A nanobody against a heavy-metal-associated domain from Anaerotruncus

We begin with a nanobody that sits across the strands of a heavy-metal-associated domain-containing protein from Anaerotruncus and reaches the loop near its C-terminal end. The structures and outcomes we discuss are all computed, with designs assessed at the predicted interface rather than measured.

The target sequence is: MSRESAYFIVRNLDGKHDLKELKQKLDTLRGVSSVSVNTQNHLVSVDYDSSGVTYDRIEHRLNRLGYEIAADASNIQTQ

The starting nanobody is: QVQLVESGGGLVQPGGRLRLSCAASGFTGPILAAQWYRQSPGTERELVAAISFLRNKTDYGDSVKGRFTISRDNAKTTVYLEMNSLKPEDTATYYCSAFSERQFYWGRGTQVTVSS

Predicted structure:
Amino acid sequence: MSRESAYFIVRNLDGKHDLKELKQKLDTLRGVSSVSVNTQNHLVSVDYDSSGVTYDRIEHRLNRLGYEIAADASNIQTQ
Amino acid sequence: QVQLVESGGGLVQPGGRLRLSCAASGFTGPILAAQWYRQSPGTERELVAAISFLRNKTDYGDSVKGRFTISRDNAKTTVYLEMNSLKPEDTATYYCSAFSERQFYWGRGTQVTVSS
């Protein structure tokens, strides 16, 4: 079982931007099983299968959508 | 019990310096990220600085970039905010926050007042 969770603290996460697009674009990555967004805590949480998608692909997708990741609160080393 | 206790706030003149400390205790899992927020009356809480513990990577809001530095000690039990070139607009209550065990923890805040 390759289930992992990624946690991103995102500076420009607010309730007026297209959070539906954020969730949809992350959900299209093969291996992503759920996405949750908490604007009060600036948190994006992604549950995924690490054999299907990498942490780096998830992080890159956030960056391409224009989000600024202020901190990576995931217990995963990236290479 | 999990506690975050801020200290080091106070009254300082414009152009001055302060160092805030955030002492963490009672955590049973690793702290993976820590942040400093600030809030003035009537405003929303602003994310000032953040540090990713595993990557040792820092981030700053545009209004403080180049003036503030977030860091932590080697034991990872204390998080700091070094504040240089302080301005009146930096006046706020500063809150420490840490992410551990899939949730956020918050301190009670320390007041910073920049005034002549």

Numbering is sequential along each chain, with no antibody scheme. In CDR3, the binder's F99, R102 and F104 cover a patch formed by target Y7, I9, N41, L43 and A73. In CDR1, L32, A33 and Q35 meet target A73, N75 and I9. In CDR2, S52 hydrogen-bonds to the backbone of target D72, while R55 and D59 form salt bridges with target D72 and R11, respectively. Each candidate is made from, and compared with, the best design so far, which we call the parent sequence.

1. If the binder undergoes L54V/F104R, its complex is predicted to form far less readily. In the parent, L54 in CDR2 touches target N75, and F104 in CDR3 lies against target I9, N41 and L43. The candidate has no reliable pose. A charge on that largely hydrophobic patch is a plausible cause, though we cannot separate the substitutions.

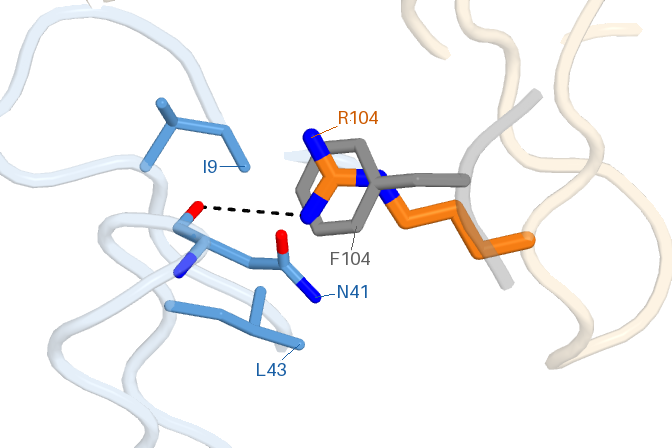
F104R is shown beside target I9, N41 and L43, with the old side chain gray, the new one orange and target residues blue. Here and below, any dashes link polar atoms that lie close in one sampled model; the text counts only contacts that most of the models share.

2. Relative to the parent sequence, F53W/T58A makes the predicted interaction stronger. Neither CDR2 position holds a steady contact before or after, so their contacts do not explain the gain. Elsewhere, the binder's framework Y37 acquires a hydrogen bond to target H42, perhaps through an indirect adjustment. We carry both substitutions forward.

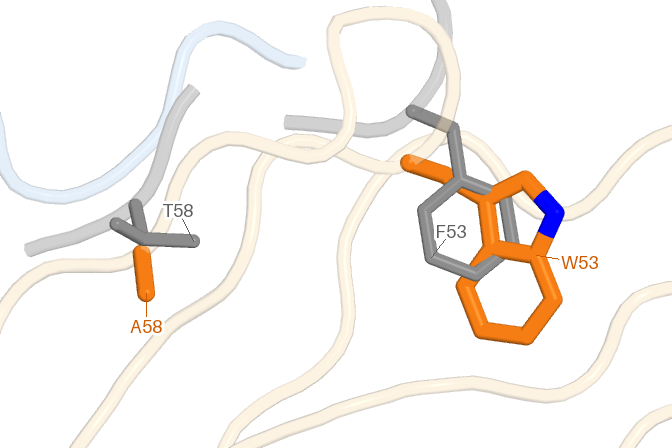
F53W/T58A is shown with no target residue near enough to draw.

3. Against the target, the L54P/F99Y variant is predicted to perform far worse than the parent. L54 touches target N75 and F99 rests on target Y7, L43 and A73, but the candidate finds no dependable placement. Proline may distort CDR2, or the added hydroxyl may fit poorly among nonpolar neighbours.

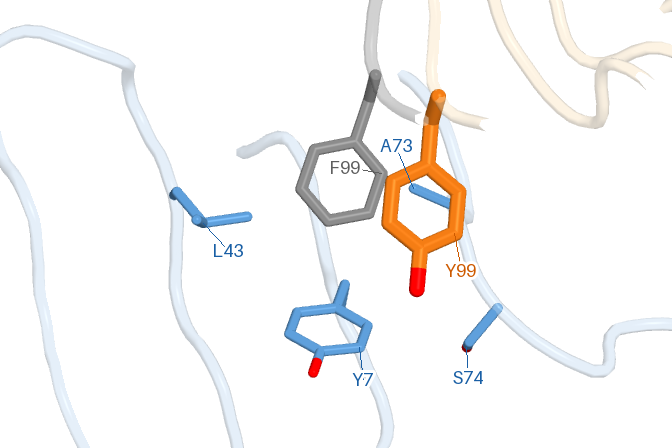
F99Y is shown with target Y7, L43, A73 and S74.

4. With Q35Y/F104Y, we expect the complex to form far less readily. Both original residues, one in CDR1 and one in CDR3, contact target I9, and the modelled pose becomes uncertain once they change. Two enlarged, hydroxyl-bearing side chains may crowd the same small surface.

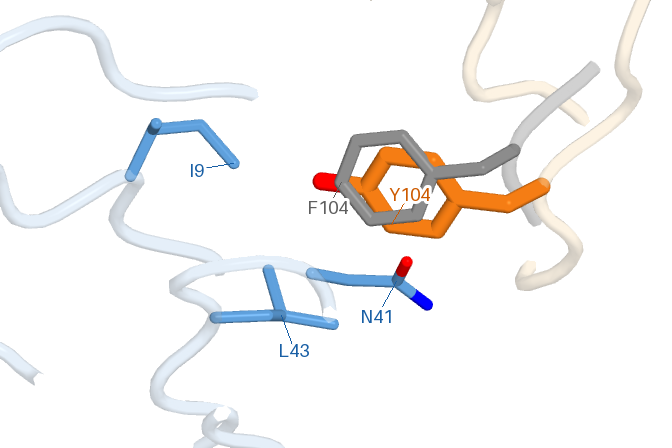
F104Y is shown with target I9, N41 and L43.

5. P30W/L32G strengthens the predicted interaction relative to the parent. Here in CDR1, P30 has no steady contact, whereas W30 lies against target Y7 and N75. L32 gives up its packing on target A73 and N75, leaving a glycine that only grazes the loop, and the binder's Q35 loosens from target I9. Removing leucine may make room for the broad indole ring. This pair joins the parent sequence.

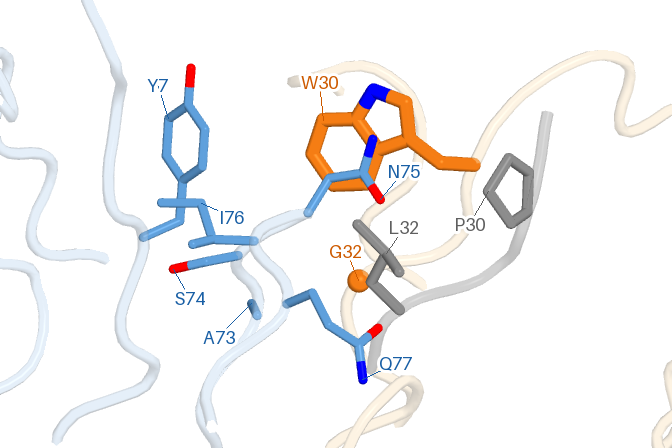
L32G and P30W are shown with target Y7 and the loop from A73 to Q77.

6. The F99L/F104E variant is predicted to fall far short of the parent. These CDR3 phenylalanines together cover target Y7, I9, L43 and their neighbours, and without them no convincing pose emerges. Leucine offers less surface, and glutamate is probably costly to bury here.

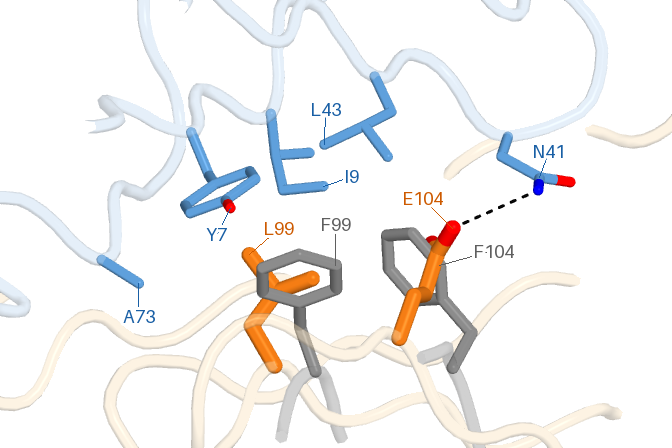
F99L/F104E is shown with target Y7, I9, N41, L43 and A73.

7. If the binder undergoes D59G/R102S, its complex is expected to form about as readily. In CDR2, position 59 loses its salt bridge to target R11, but glycine makes a backbone hydrogen bond with target A70. In CDR3, serine keeps the hydrogen bond to target Y7 without arginine's packing. The binder's Y37 moves from target H42 to N41, which its R45 also engages. Gains and losses may cancel, and we keep the parent.

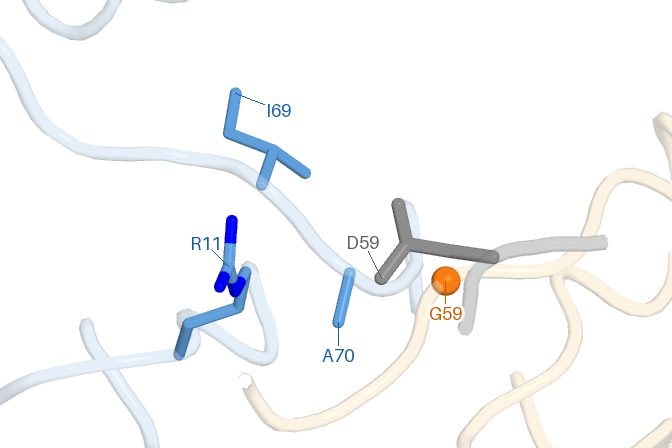
D59G is shown with target R11, I69 and A70.

8. Compared with the parent, W30S/W53Y makes the modelled interaction weaker. Serine barely reaches target N75 and gives up tryptophan's packing on target Y7. Position 53 loses only a marginal contact with target D72, so the missing ring at 30 is the likelier cause. The binder's Y37 also loses its hydrogen bond to target H42, while R102 gains one to target S5.

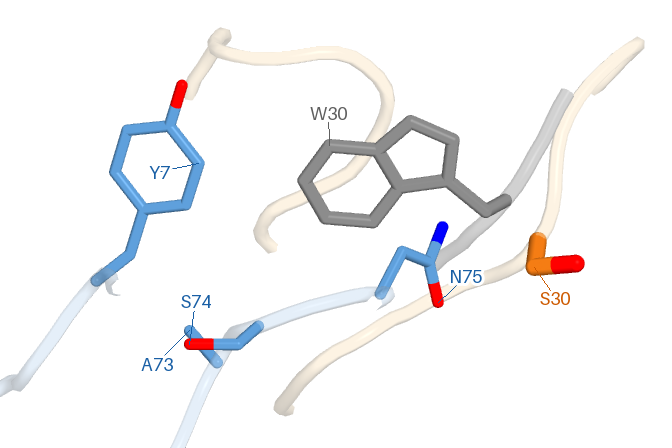
W30S is shown with target Y7, A73, S74 and N75.

9. Against the target, W30S/R55G is predicted to perform far worse than the parent. Besides the tryptophan, it removes a CDR2 arginine that now forms salt bridges with target E59 and D72, and no trustworthy pose remains. W30S retains a pose in the previous candidate, which suggests that R55 helps anchor the binder.

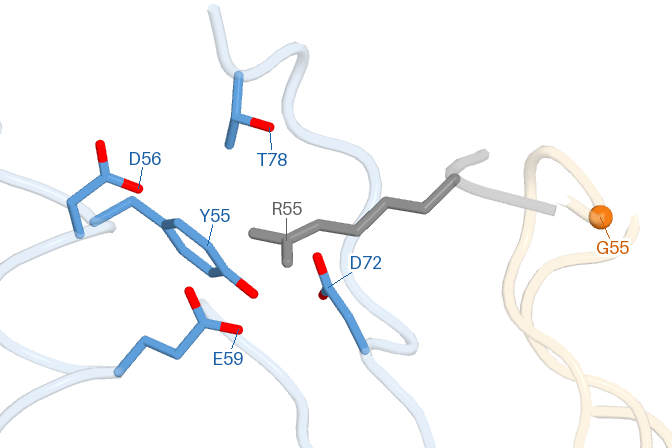
R55G is laid onto the earlier design's pose, with target Y55, D56, E59, D72 and T78.

10. With G32Y/Q35L in CDR1, the complex is expected to form less readily. Locally, things look attractive: tyrosine packs on target A73 and N75 and hydrogen-bonds to N75, while leucine firms up the contact with target I9. But the binder's W30 loses target Y7 and N75, and its Y60 loses a backbone hydrogen bond to target R11. Filling position 32 seems to displace a more useful neighbour.

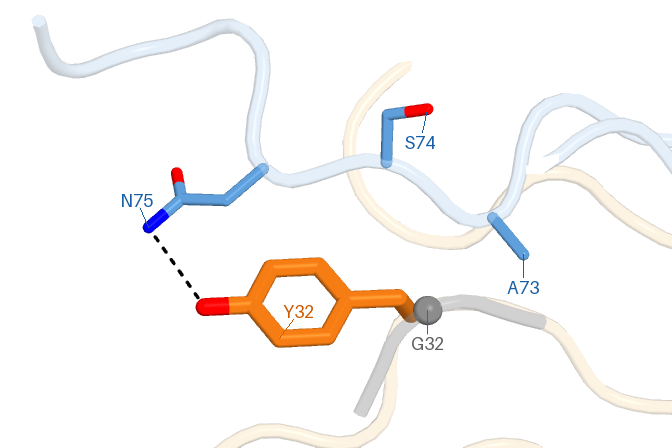
G32Y is shown with target A73, S74 and N75.

11. Relative to the parent, W30L/A50I makes the predicted interaction much weaker. Leucine only brushes target N75, so it does not reproduce tryptophan's coverage. In CDR2, isoleucine extends alanine's contact with target A70 to I9 and A71, yet the binder's Y37 loses target H42 and L47 loses its backbone hydrogen bond to target R11. The extra bulk may prop the framework away.

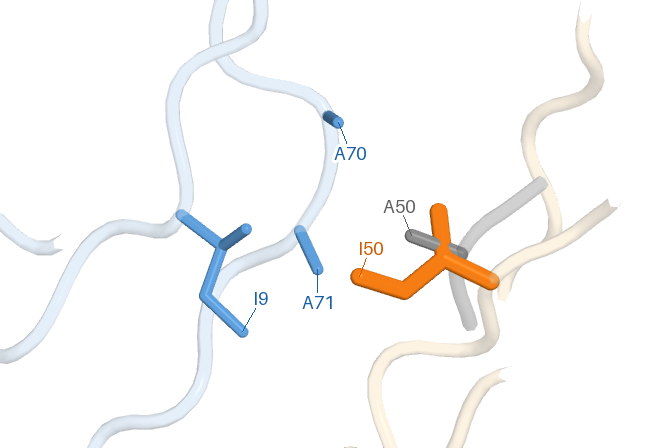
A50I is shown with target I9, A70 and A71.

12. The G32D/S52W variant is expected to perform far worse than the parent. G32 skims the target around D72, and S52 hydrogen-bonds to that residue's backbone. The candidate has no credible pose. Aspartate may be repelled by target D72, while tryptophan removes the serine hydroxyl and probably needs too much room.

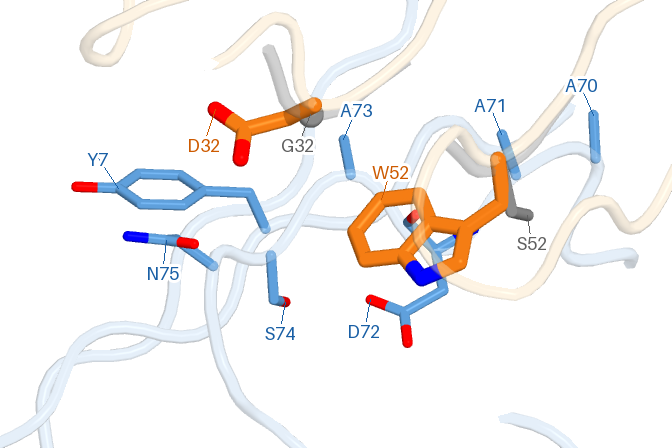
S52W and G32D are laid onto the earlier design's pose, with target Y7 and the stretch from A70 to N75.

13. If the binder undergoes D59Y/F99L, its complex is predicted to form much less readily. Tyrosine still touches target R11 and A70, but trades the salt bridge for a hydrogen bond. Leucine keeps target Y7 while losing L43 and A73. The pose shifts, and the binder's W30 and A33 lose their packing, suggesting that F99 may help seat CDR1.

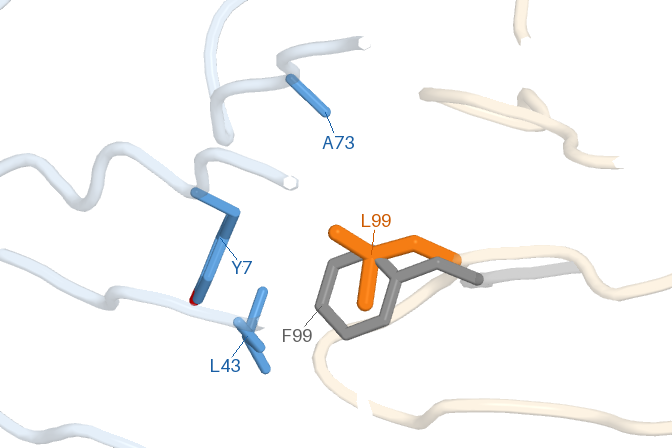
F99L is shown with target Y7, L43 and A73.

14. L54K/N56D makes the computed interaction stronger than the parent's. By now L54 only skirts target I76 and Q77, whereas lysine hydrogen-bonds to target N75 and lies along Q77. A long side chain with a polar tip seems suited to this loop, though its share is not isolated. Position 56, also in CDR2, has no steady contact either way. The binder's Y37, L47 and A50 gain contacts with target N41, H42 and I9, respectively, while L47 loses its backbone bond to target R11. We carry both substitutions forward.

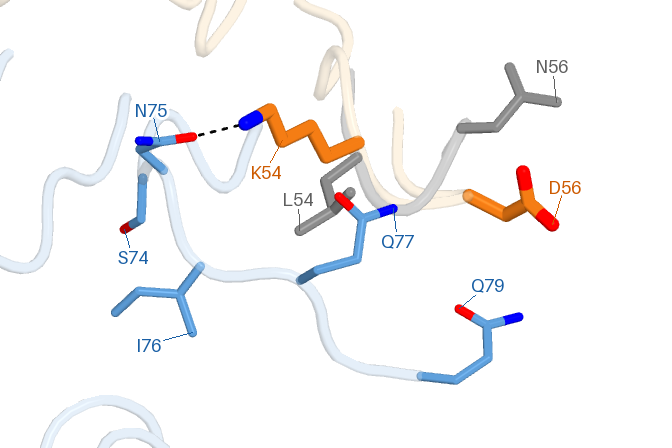
L54K/N56D is shown with target S74, N75, I76, Q77 and Q79.

15. Against the target, G32W/K54N is predicted to do far worse than the parent. W32 packs on target A73 and N75, but the binder's W30 loses its contacts, as it does beside tyrosine. Asparagine, apparently too short, also gives up lysine's hydrogen bond to target N75.

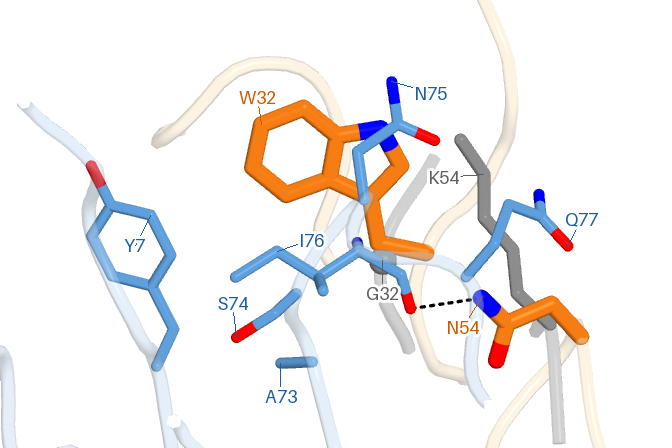
G32W/K54N is shown with target Y7 and the loop from A73 to Q77.

16. With D59L/R102Q, we expect the complex to form far less readily. Glutamine preserves arginine's hydrogen bond and packing with target Y7. Leucine touches target R11, E68 and A70, but loses both the salt bridge and the backbone hydrogen bond to A70 that D59 now makes. The binder's K57 trades the backbone of target I69 for a salt bridge with target E59. Since glycine at 59 is tolerated with that A70 bond intact, backbone pairing may matter more than charge.

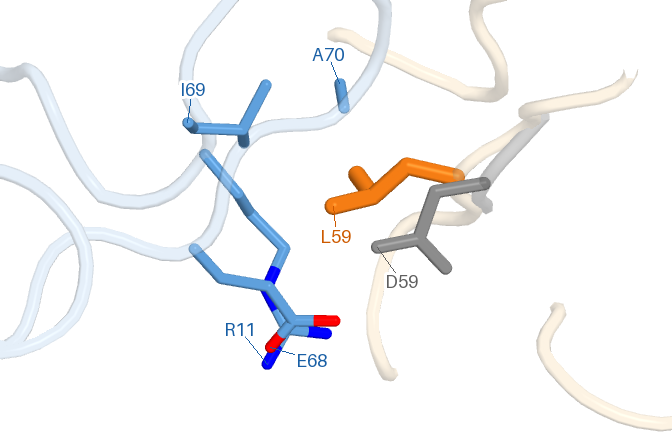
D59L is shown with target R11, E68, I69 and A70.

17. Relative to the parent, A33W/Q35I weakens the predicted interaction. In CDR1, alanine packs only on target A73, while tryptophan spreads across target Y7, I9, L43 and A71 to A73. Isoleucine packs on target I9, which glutamine barely reaches. However, the pose shifts and the binder's Y37 loses its bonds to target N41 and H42. The added bulk may act as a wedge.

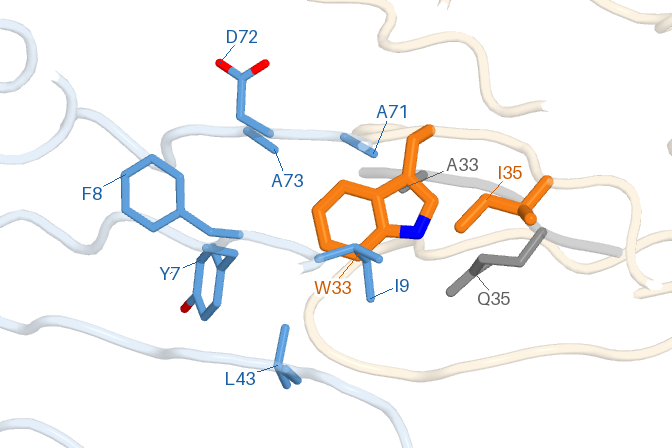
A33W/Q35I is shown with target Y7, F8, I9, L43, A71, D72 and A73.

18. The S52L/F104K variant is predicted to perform far below the parent. It removes the hydroxyl facing the backbone of target D72 and puts a charge where phenylalanine covers target I9 and L43. No reliable pose results, and either substitution could be responsible.

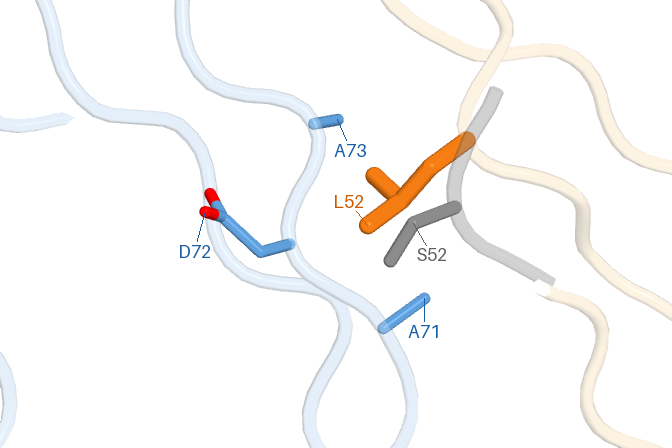
S52L is shown with target A71, D72 and A73.

19. If the binder undergoes G32R/A33T, its complex is expected to form far less readily. Arginine packs on target A73 and hydrogen-bonds to the backbone of target S74, while position 33 moves from target A73 to A71 and D72. Again the binder's W30 loses its packing, and Y37 loses its hydrogen bond to target H42. The new contacts apparently do not repay those losses.

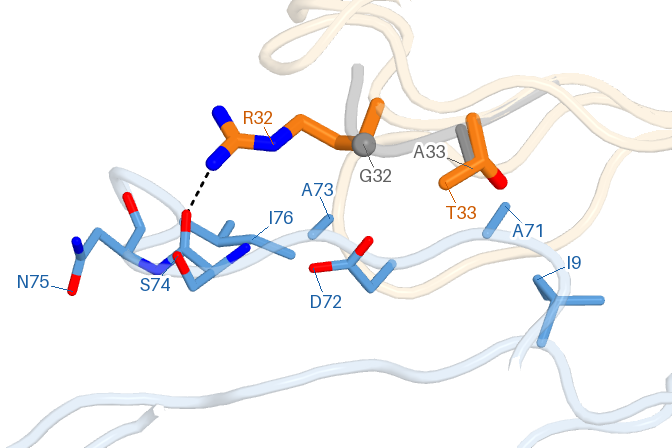
A33T and G32R are shown with target I9 and the stretch from A71 to I76.

The best design is therefore candidate 14, carrying P30W/L32G/F53W/L54K/N56D/T58A. It is predicted to bind far better than the start, with a confidently modelled interface.

Its sequence is: QVQLVESGGGLVQPGGRLRLSCAASGFTGWIGAAQWYRQSPGTERELVAAISWKRDKADYGDSVKGRFTISRDNAKTTVYLEMNSLKPEDTATYYCSAFSERQFYWGRGTQVTVSS

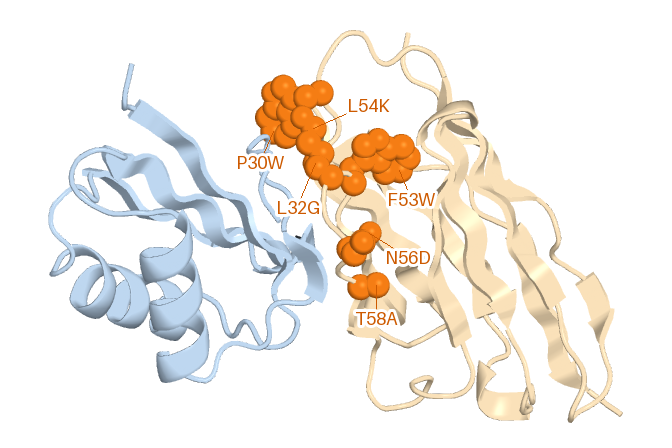
The final complex is shown with the target pale blue, the binder pale orange and side chains that differ from the start as orange spheres.

So what does this target want? Remembering that every substitution comes in a pair, the predictions favor phenylalanines at binder positions 99 and 104, covering target Y7, I9 and L43. They favor tryptophan at 30, against target Y7 and N75, with glycine at 32 to leave it room, and alanines at 33 and 50.

Around that core, they favor polar partners: the binder's S52 and R55 for target D72, K54 for target N75, and Y37 for target N41 and H42. Binder position 59 appears best as aspartate or glycine, able to pair with the backbone of target A70. Position 102 seems more forgiving, since arginine, serine and glutamine all hydrogen-bond to target Y7.

The predictions argue against a charge or hydroxyl at binder position 104, a smaller residue at 30 or 99, and added bulk at 32, 33, 50 or 52. A larger side chain often gains contacts of its own here while its neighbours lose theirs, so the favored designs are those that keep the whole interface seated.